Student: I'd like to understand one surface: a sheet of strands with a greasy middle and charged residues near its edges, covered by a small binder of two helices and a strand. The target is a C1q domain-containing protein from the mussel Dreissena polymorpha.
Target sequence: MFAEKSVAALVMFSAQLFHYDSQYTLTVSHDIVFQYILVNEGRSYNSANGRFTASVAGVYMFTVQYCPYTNKKIYLDIVHAGRSLQCSTNWERDDIVCASMQAFAKVAVGDTISVRSRHSGILYHNSNSWNSFSGLLIRV
Starting binder: MDDDTITLIAALLFFYQLIKNKKGKKFKVQIGDEVIEFTFNDDGDIDDDDLLKILNALKKYFKKVFS

Predicted structure:
């Protein structure tokens, strides 16, 4: 039996709300479900419930891109273990303007990260207005 | 380069992959308490001046969180 060398962990995910044009209705305090997986290295993101569960402890960067429907005030949180890491608000009266927010966190094995809305609202999704939730392990 | 700089460059590259190719559209980037607004150029990319603002904001935010 050969001794195995230590392998650097790769944990990376990115998911979009849809792979087609649609609107997503935000329900207060529910995890937003980004159901269309683009990449899921480490298999730690669950597209059925919208939650990332860390399999490797370390420092992570999370990013959320969101595109409020016209004239909808949107307030999103990136939530780590029940607490908000970062909150972002964005709206335009007569246009779709996307925004992103970033958060860094030291994450323990088994911790969950998700995206929630503080208010009801609508996100608009198409090929030019992507809504996504992504994460990357940047330091062990 | 030190480890913190390499980490931030990797994070910026990951972030850039997610938002590129929106030529002519206004976009907002929030990093901590800072919001940076810009418009994608004709190639669908972020101009160098805006990228520098974003990188500097990321450096400052990372140091604030982990200092």
């Amino acid at each position: 039996m050969f001794a195995e060398k230590s392998v650097a962990a790769l944990v990376m995910f990115s998911a979009q709300l849809f792979h087609y044009d649609s609107q997503y209705t935000l329900t207060v305090s529910h995890d937003i479900v980004f159901q269309y997986i683009l990449v899921n290295e480490g298999r730690s993101y669950n597209s059925a419930n919208g939650r990332f569960t860390a399999s490797v402890a370390g420092v992570y960067m999370f990013t959320v891109q969101y595109c409020p429907y016209t004239n909808k005030k949107i307030y999103l949180d990136i939530v780590h273990a029940g607490r908000s890491l970062q909150c972002s608000t964005n709206w335009e009266r007569d246009d779709i303007v996307c925004a992103s927010m970033q958060a860094f966190a030291k994450v323990a094995v088994g911790d969950t990260i998700s995206v929630r809305s503080r208010h009801s609202g609508i996100l608009y999704h198409n090929s030019n207005s992507w809504n996504s939730f992504s994460g990357l392990l940047i330091r062990v | 380069m030190d480890d913190d700089t390499i980490t931030l460059i990797a994070a910026l590259l990951f972030f850039y992959q997610l938002i590129k190719n929106k030529k002519g559209k206004k976009f907002k980037v929030q990093i901590g308490d800072e919001v940076i607004e810009f418009t994608f150029n004709d190639d669908g990319d972020i101009d160098d001046d805006d990228l520098l603002k974003i990188l500097n904001a990321l450096k400052k935010y990372f140091k604030k969180v982990f200092s």

Tutor: The target's Met12, Met61, Phe104, Leu136 and Ile138 supply much of the grease; its Glu92, Asp95 and Arg139 supply charge. The binder's first strand pairs with the target around Ser100, and its helices lie over the greasy part. Everything I say about structure or binding is a model's reasonable guess, not a measurement.

Student: Start with helix 1. Does Leu18→Met weaken the interaction between the binder and the target?

Tutor: No, the interaction is predicted to tighten, by a large margin. Leu18 packs against the target's Thr63 and Ser134, and Met18 keeps both. Nearby, Phe14 gains Thr63, while Gln30 loses hydrogen bonds to Gln86 and to the backbone of Cys87. These contacts don't explain so large a gain. Met18 joins the current lead.

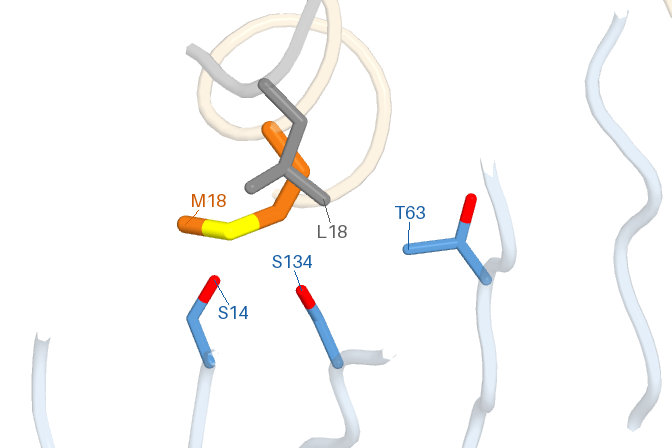
Leu18→Met on the binder (old side chain gray, new one orange), with the target's Ser14, Thr63 and Ser134 in blue. Each close-up shows one of several predicted models, with close polar atoms joined by dashes; the description keeps to bonds found in a majority of the models.

Student: Next, a candidate with one substitution on each helix. Up, down, or flat: predicted binding after Phe15→Val with Leu58→Lys?

Tutor: Down, and far down. Phe15 packs on the target's Gln102; Val15 touches Met61 and Thr63 as well. Leu58 rests on Phe104, whereas Lys58 hydrogen-bonds to Gln102 instead. Losing a greasy contact on Phe104 to a charged side chain may hurt, but the pair can't be separated. The current lead stays.

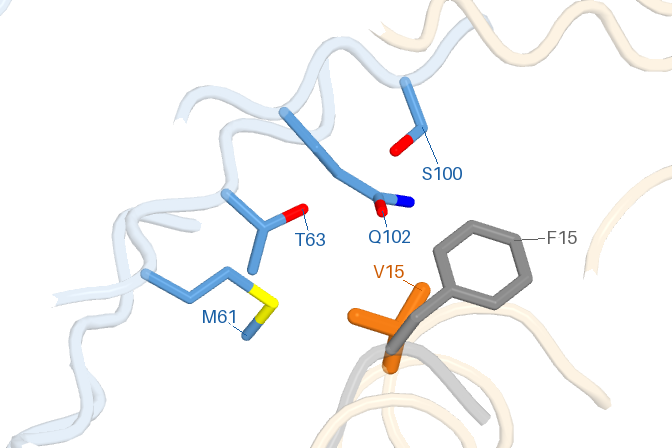
Phe15→Val on the binder, beside the target's Met61, Thr63, Ser100 and Gln102.

Student: Hypothetically, would Tyr61→Arg plus Phe62→Gly, both on helix 2, make this binder worse at binding the target or better?

Tutor: Much worse, by prediction. Tyr61 packs on the target's Ala103 and Phe104; Arg61 keeps only Phe104. Phe62 also covers Phe104, and Gly62, with no side chain, leaves little there. Lost aromatic cover is a likely reason, though neither substitution is tested alone. The lead is unchanged.

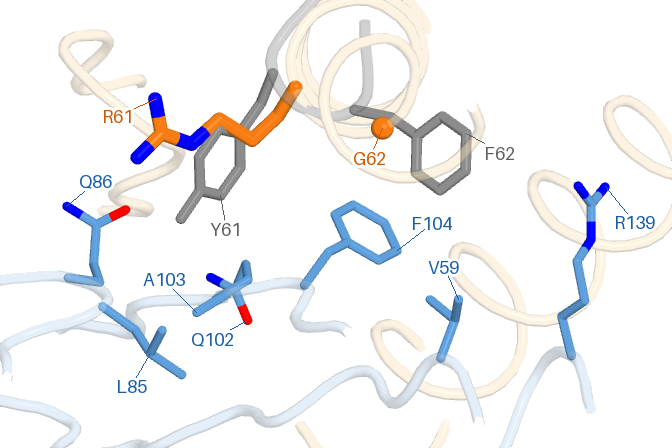
Tyr61→Arg and Phe62→Gly on the binder, near the target's Val59, Leu85, Ala103, Phe104 and Arg139.

Student: Does Phe14→Tyr, in helix 1, improve complementarity at the interface with the target?

Tutor: No, binding is predicted to worsen greatly. Phe14 fills a pocket of Met12, Met61, Thr63, Ser134, Gly135 and Leu136. Tyr14 gains a hydrogen bond to the backbone of the target's Phe13 but gives up Met61, Thr63 and Gly135. I infer that the added polar hydroxyl suits this mostly greasy pocket poorly. Phe14 stays in the lead.

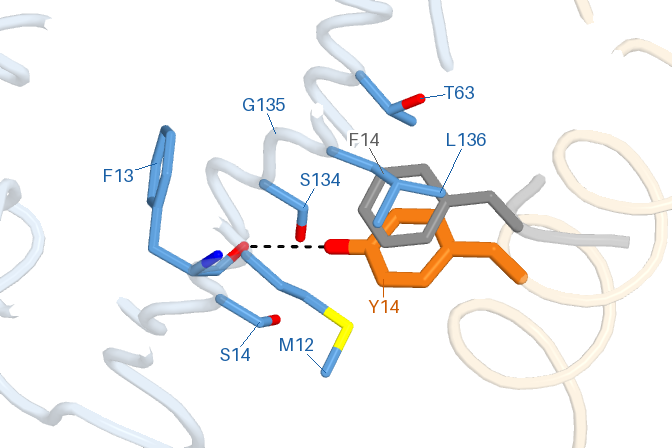
Phe14→Tyr on the binder, with the target's Met12, Phe13, Thr63, Ser134 and Leu136.

Student: If the binder carried Ile19→Tyr, in a loop, and Lys28→Arg, in strand 1, would its binding to the target get stronger?

Tutor: No, it is predicted to weaken instead, plainly. Yet both residues gain contacts. Ile19 hardly meets the target, while Tyr19 hydrogen-bonds to Thr63. Lys28 packs on Ala99 and pairs with Ser100; Arg28 adds a salt bridge with Glu92 and a hydrogen bond to Asn90. Elsewhere, Ala11 loses Met61 and Phe104. The contacts don't settle the cause, and the lead stands.

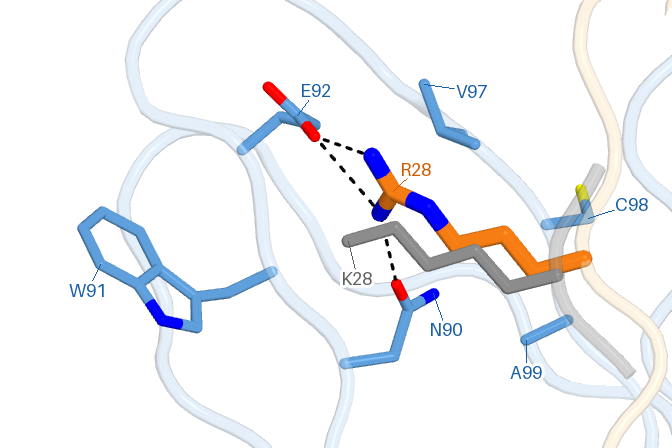
Lys28→Arg on the binder, facing the target's Asn90, Glu92, Val97 and Ala99.

Student: For my report I need a short answer: what is the expected effect of Asn21→Ile, in the same loop, with Lys28→Leu?

Tutor: Expected to diminish binding, strongly. Asn21 has only slight contact with the target; Ile21 packs on Cys98 and pairs backbone to backbone with Asn128. Leu28 keeps Ala99 and adds Val97. Leucine does remove a positive charge near the acidic Glu92, which may matter, but the contacts alone don't explain the drop. The lead keeps Asn21 and Lys28.

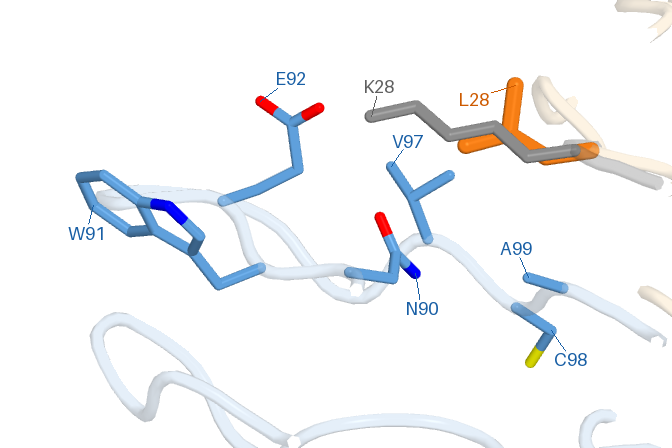
Lys28→Leu on the binder, facing the target's Asn90, Glu92, Val97 and Ala99.

Student: Does Thr7→Asp in helix 1, combined with Phe66→Ile near the end of helix 2, weaken the interaction?

Tutor: No, the interaction is predicted to tighten, plainly. Thr7 packs on the target's Ile138 and hydrogen-bonds to Arg139; Asp7 forms a salt bridge with Arg139, a sensible match of charges. Phe66 packs on Val59, Phe104 and Ala105, while Ile66 has little contact, but Phe62 picks up Val59 and Val65 picks up Phe104. Credit can't be divided. Both substitutions enter the lead.

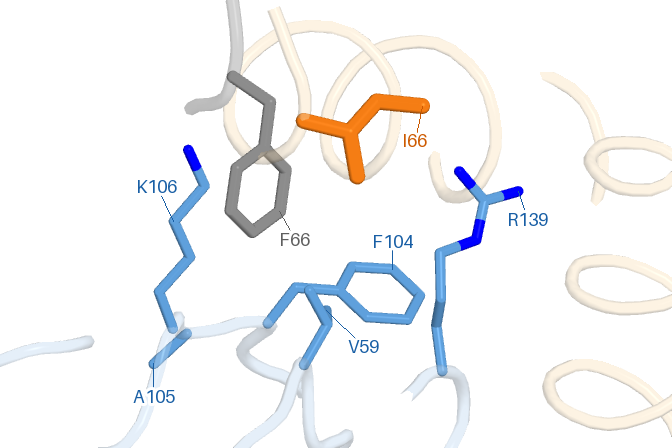
Phe66→Ile on the binder, near the target's Val59, Phe104, Ala105 and Arg139.

Student: Up, down, or flat: predicted binding after Lys22→Gln, in the loop before strand 1, and Ile54→Val, in helix 2?

Tutor: Up, plainly. Lys22 packs on the target's Asn128. Gln22 does too, and its side chain hydrogen-bonds to the backbone of Ile96, Cys98 and Asn128. Neither Ile54 nor Val54 steadily touches the target, so Gln22 is the likelier source, though that isn't isolated. Both are carried forward.

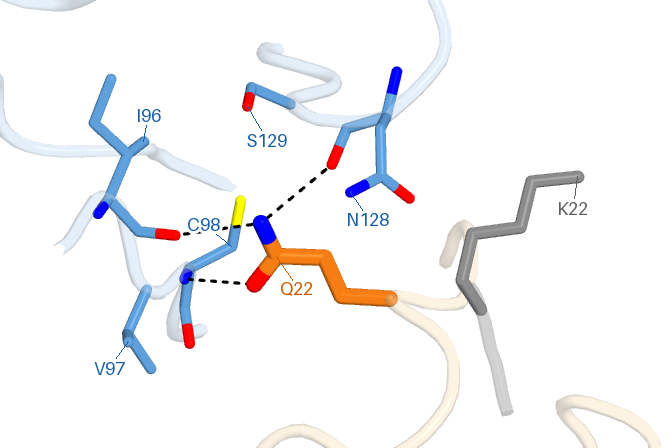
Lys22→Gln on the binder, beside the target's Ile96, Cys98 and Asn128.

Student: Would Asp3→Trp, near the start of helix 1, plus Phe27→His, in strand 1, make the binder worse or better?

Tutor: Much worse, by prediction, and the binder's modelled position shifts. Trp3 packs on the target's Lys5, where Asp3 only grazed Arg139. Phe27 covers Gln65, Cys98, Ala99 and Ser100; His27 keeps only Ser100. Phe14 also loses Met12 and Thr63. Swapping a greasy ring for a more polar one may contribute, but the two substitutions are confounded. The lead stays.

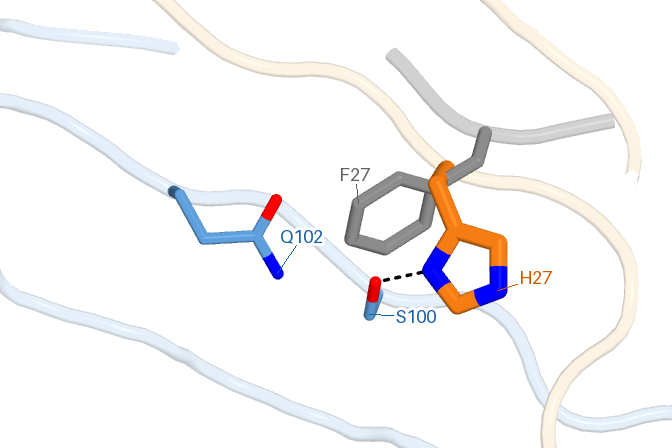
Phe27→His, with the old binder laid onto the new pose, near the target's Ser100 and Gln102.

Student: Does Ala11→His, in helix 1, with Ile31→His, in strand 1, improve complementarity?

Tutor: No, binding is predicted to worsen greatly. Ala11 packs on the target's Phe104; the larger His11 meets Met61 and Ile138 instead. His31 keeps Ile31's contact with Gln102 and adds a hydrogen bond to it. Meanwhile Phe14 and Met18 both lose Thr63. Extra bulk at 11 may disturb these neighbours, but the pair leaves that open. No change to the lead.

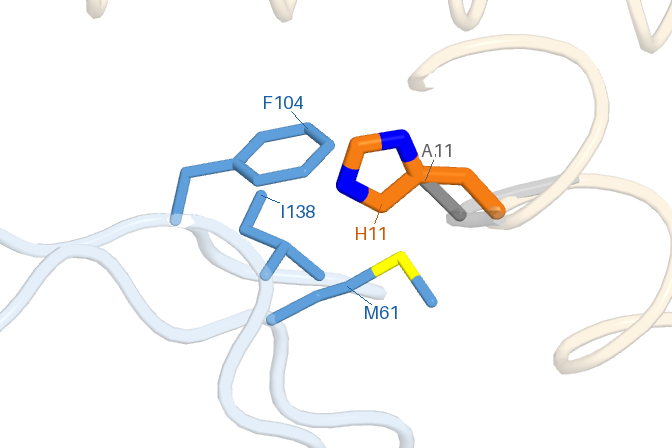
Ala11→His on the binder, with the target's Met61, Phe104 and Ile138.

Student: If the binder carried Phe27→Ile alone, would its binding get stronger?

Tutor: No, it is predicted to stay about the same. Ile27 keeps Ala99 but loses Gln65, Cys98 and Ser100, and Lys26 loses its salt bridge with Glu92. From contacts alone you'd expect a cost. Perhaps a greasy side chain is enough here, even a smaller one. The lead keeps Phe27.

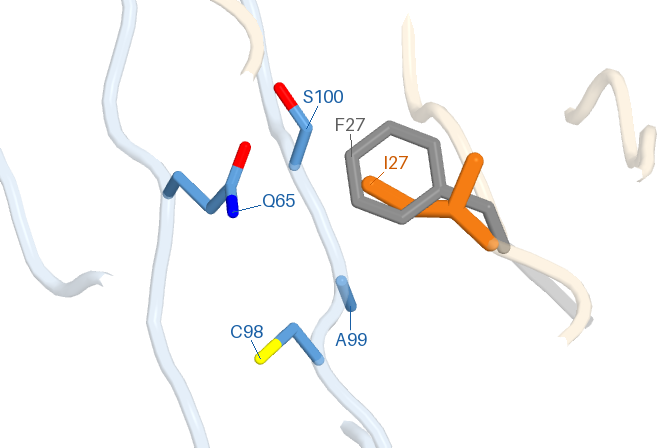
Phe27→Ile on the binder, above the target's Gln65, Cys98, Ala99 and Ser100.

Student: And for the report, what is the expected effect of Asp7→Glu with Lys20→His, in the loop after helix 1?

Tutor: Expected to have no real effect. Glu7 keeps the salt bridge with the target's Arg139 and the packing on Ile138, as its matching charge would suggest. His20 keeps its backbone hydrogen bond to Gln65 and its contact with Trp130, adding Asn128. The lead remains as it was.

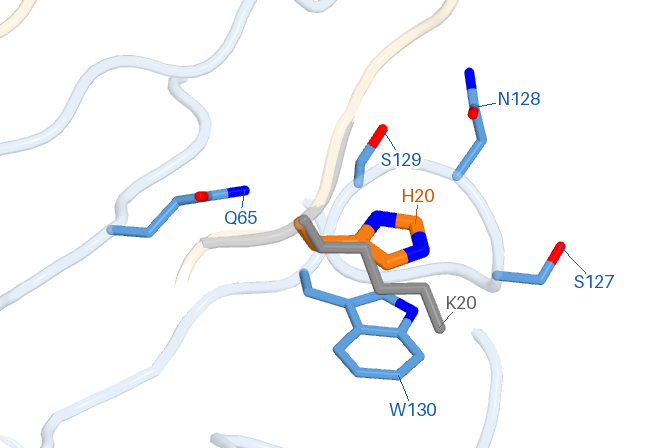
Lys20→His on the binder, near the target's Gln65, Asn128 and Trp130.

Student: Does Phe40→Ile, in the binder's second strand, with Tyr61→Asp weaken the interaction?

Tutor: Yes, it is predicted to weaken it greatly. Tyr61 packs on the target's Ala103 and Phe104 and hydrogen-bonds to the backbone of Leu85. Asp61 keeps Phe104, bonding to its backbone, but loses the rest. A short, charged side chain covers less grease, a plausible reason. Position 40 doesn't touch the target, yet its share is unknown. The lead holds.

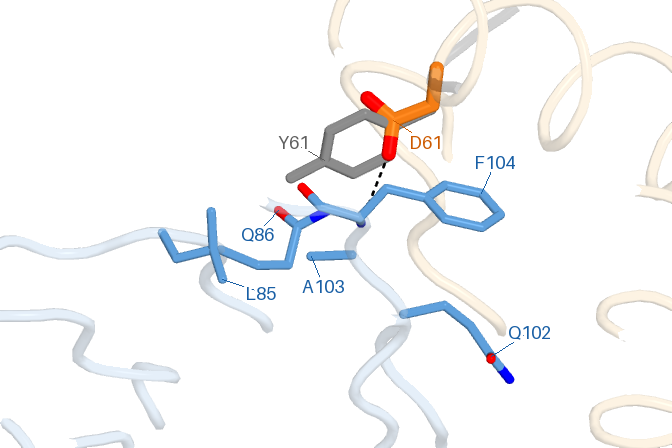
Tyr61→Asp on the binder, near the target's Leu85, Gln86, Ala103 and Phe104.

Student: Up, down, or flat: predicted binding after Asp7→Tyr and Ile31→Lys?

Tutor: Down, by a wide margin. Tyr7 has no negative charge, so the salt bridge with the target's Arg139 goes, and only a light touch on Ile138 remains. Lys31 loses Ile31's packing on Gln102. The missing charge is a reasonable suspect, not a proven one, since both changed. Asp7 and Ile31 stay.

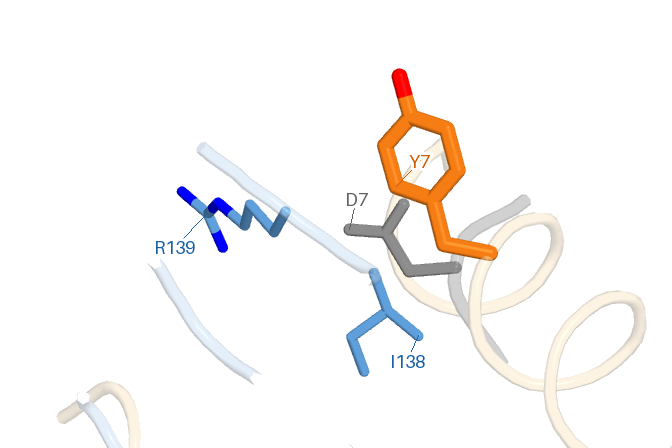
Asp7→Tyr on the binder, facing the target's Ile138 and Arg139.

Student: Would Asp3→Gln together with Tyr61→Glu make binding worse or better?

Tutor: Neither, by prediction. Gln3, like Asp3, only grazes the target's Arg139. Glu61 still packs on Phe104 but gives up Ala103 and the bond to the backbone of Leu85. Val65 gains Val59, which may compensate. So a negative charge at 61 isn't necessarily ruinous. The lead is unchanged.

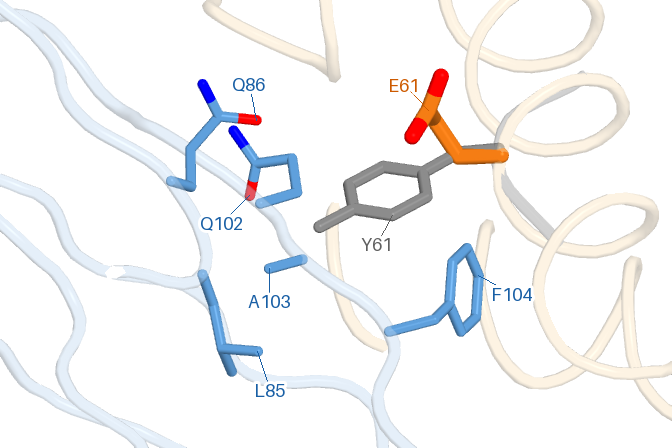
Tyr61→Glu on the binder, near the target's Leu85, Gln86, Ala103 and Phe104.

Student: Does Phe14→Lys with Phe62→Asn improve complementarity?

Tutor: No, binding is predicted to worsen greatly. The model can't place this candidate reliably, so there are no new contacts to compare. In the lead, Phe14 fills the pocket by Met12, Thr63 and Leu136, and Phe62 covers Val59, Phe104, Ile138 and Arg139. Replacing two greasy rings with a charged and a polar side chain fits the loss, without showing which matters more. The lead stays.

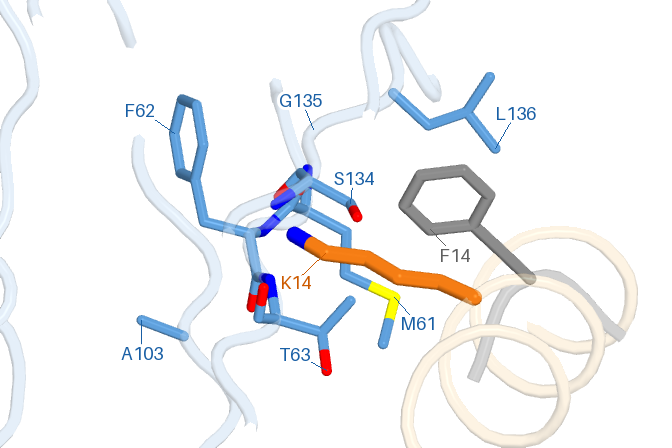
Phe14→Lys, with the variant laid onto the earlier design's pose, near the target's Met61, Thr63, Ser134 and Leu136.

Student: If the binder carried Val29→Leu, in strand 1, would its binding get stronger?

Tutor: No, it is predicted to weaken instead, plainly. Val29 packs on the target's Gln102, while the larger Leu29 only brushes Gln102 and Ser100. Gln22 also loses its hydrogen bonds to the backbone of Ile96 and Cys98. Leucine's extra size may fit poorly here. Val29 remains.

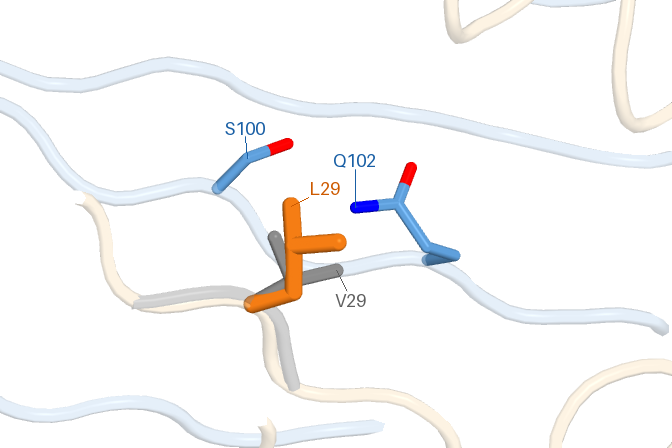
Val29→Leu on the binder, beside the target's Ser100 and Gln102.

Student: Where does that leave the best design?

Tutor: It carries Asp7, Met18, Gln22, Val54 and Ile66, and is predicted to bind far better than the starting binder.
Final binder: MDDDTIDLIAALLFFYQMIKNQKGKKFKVQIGDEVIEFTFNDDGDIDDDDLLKVLNALKKYFKKVIS

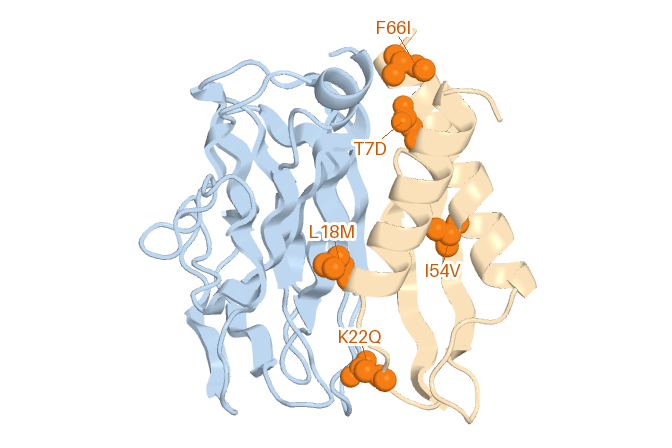
The whole final complex, target pale blue and binder pale orange, with side chains that differ from the start as orange spheres.

Student: So what does this target want from a binder?

Tutor: The predictions favor a greasy core. Keep Phe at 14: even Tyr alone is costly. Met at 18 is favored over Leu. Keep Phe62, and Leu58 over the target's Phe104; their replacements did badly, though always in pairs. Position 61 is subtler: Tyr serves well and Glu is tolerated, while Arg and Asp appear in poor pairs.

At the edges, match the chemistry. Position 7 wants an acid, Asp or Glu, for the target's Arg139. Gln at 22 suits the exposed backbone around Ile96, Cys98 and Asn128.

In the strand, 27 accepts Phe or Ile, and Val at 29 beats Leu. Lys28 is the safer choice, since Arg and Leu both came with losses, but in company. Small Ala11 also looks prudent.

Avoid putting polar or charged groups into the pocket around Phe14, and avoid judging a substitution by added contacts alone: several candidates gain some and are still predicted to bind worse.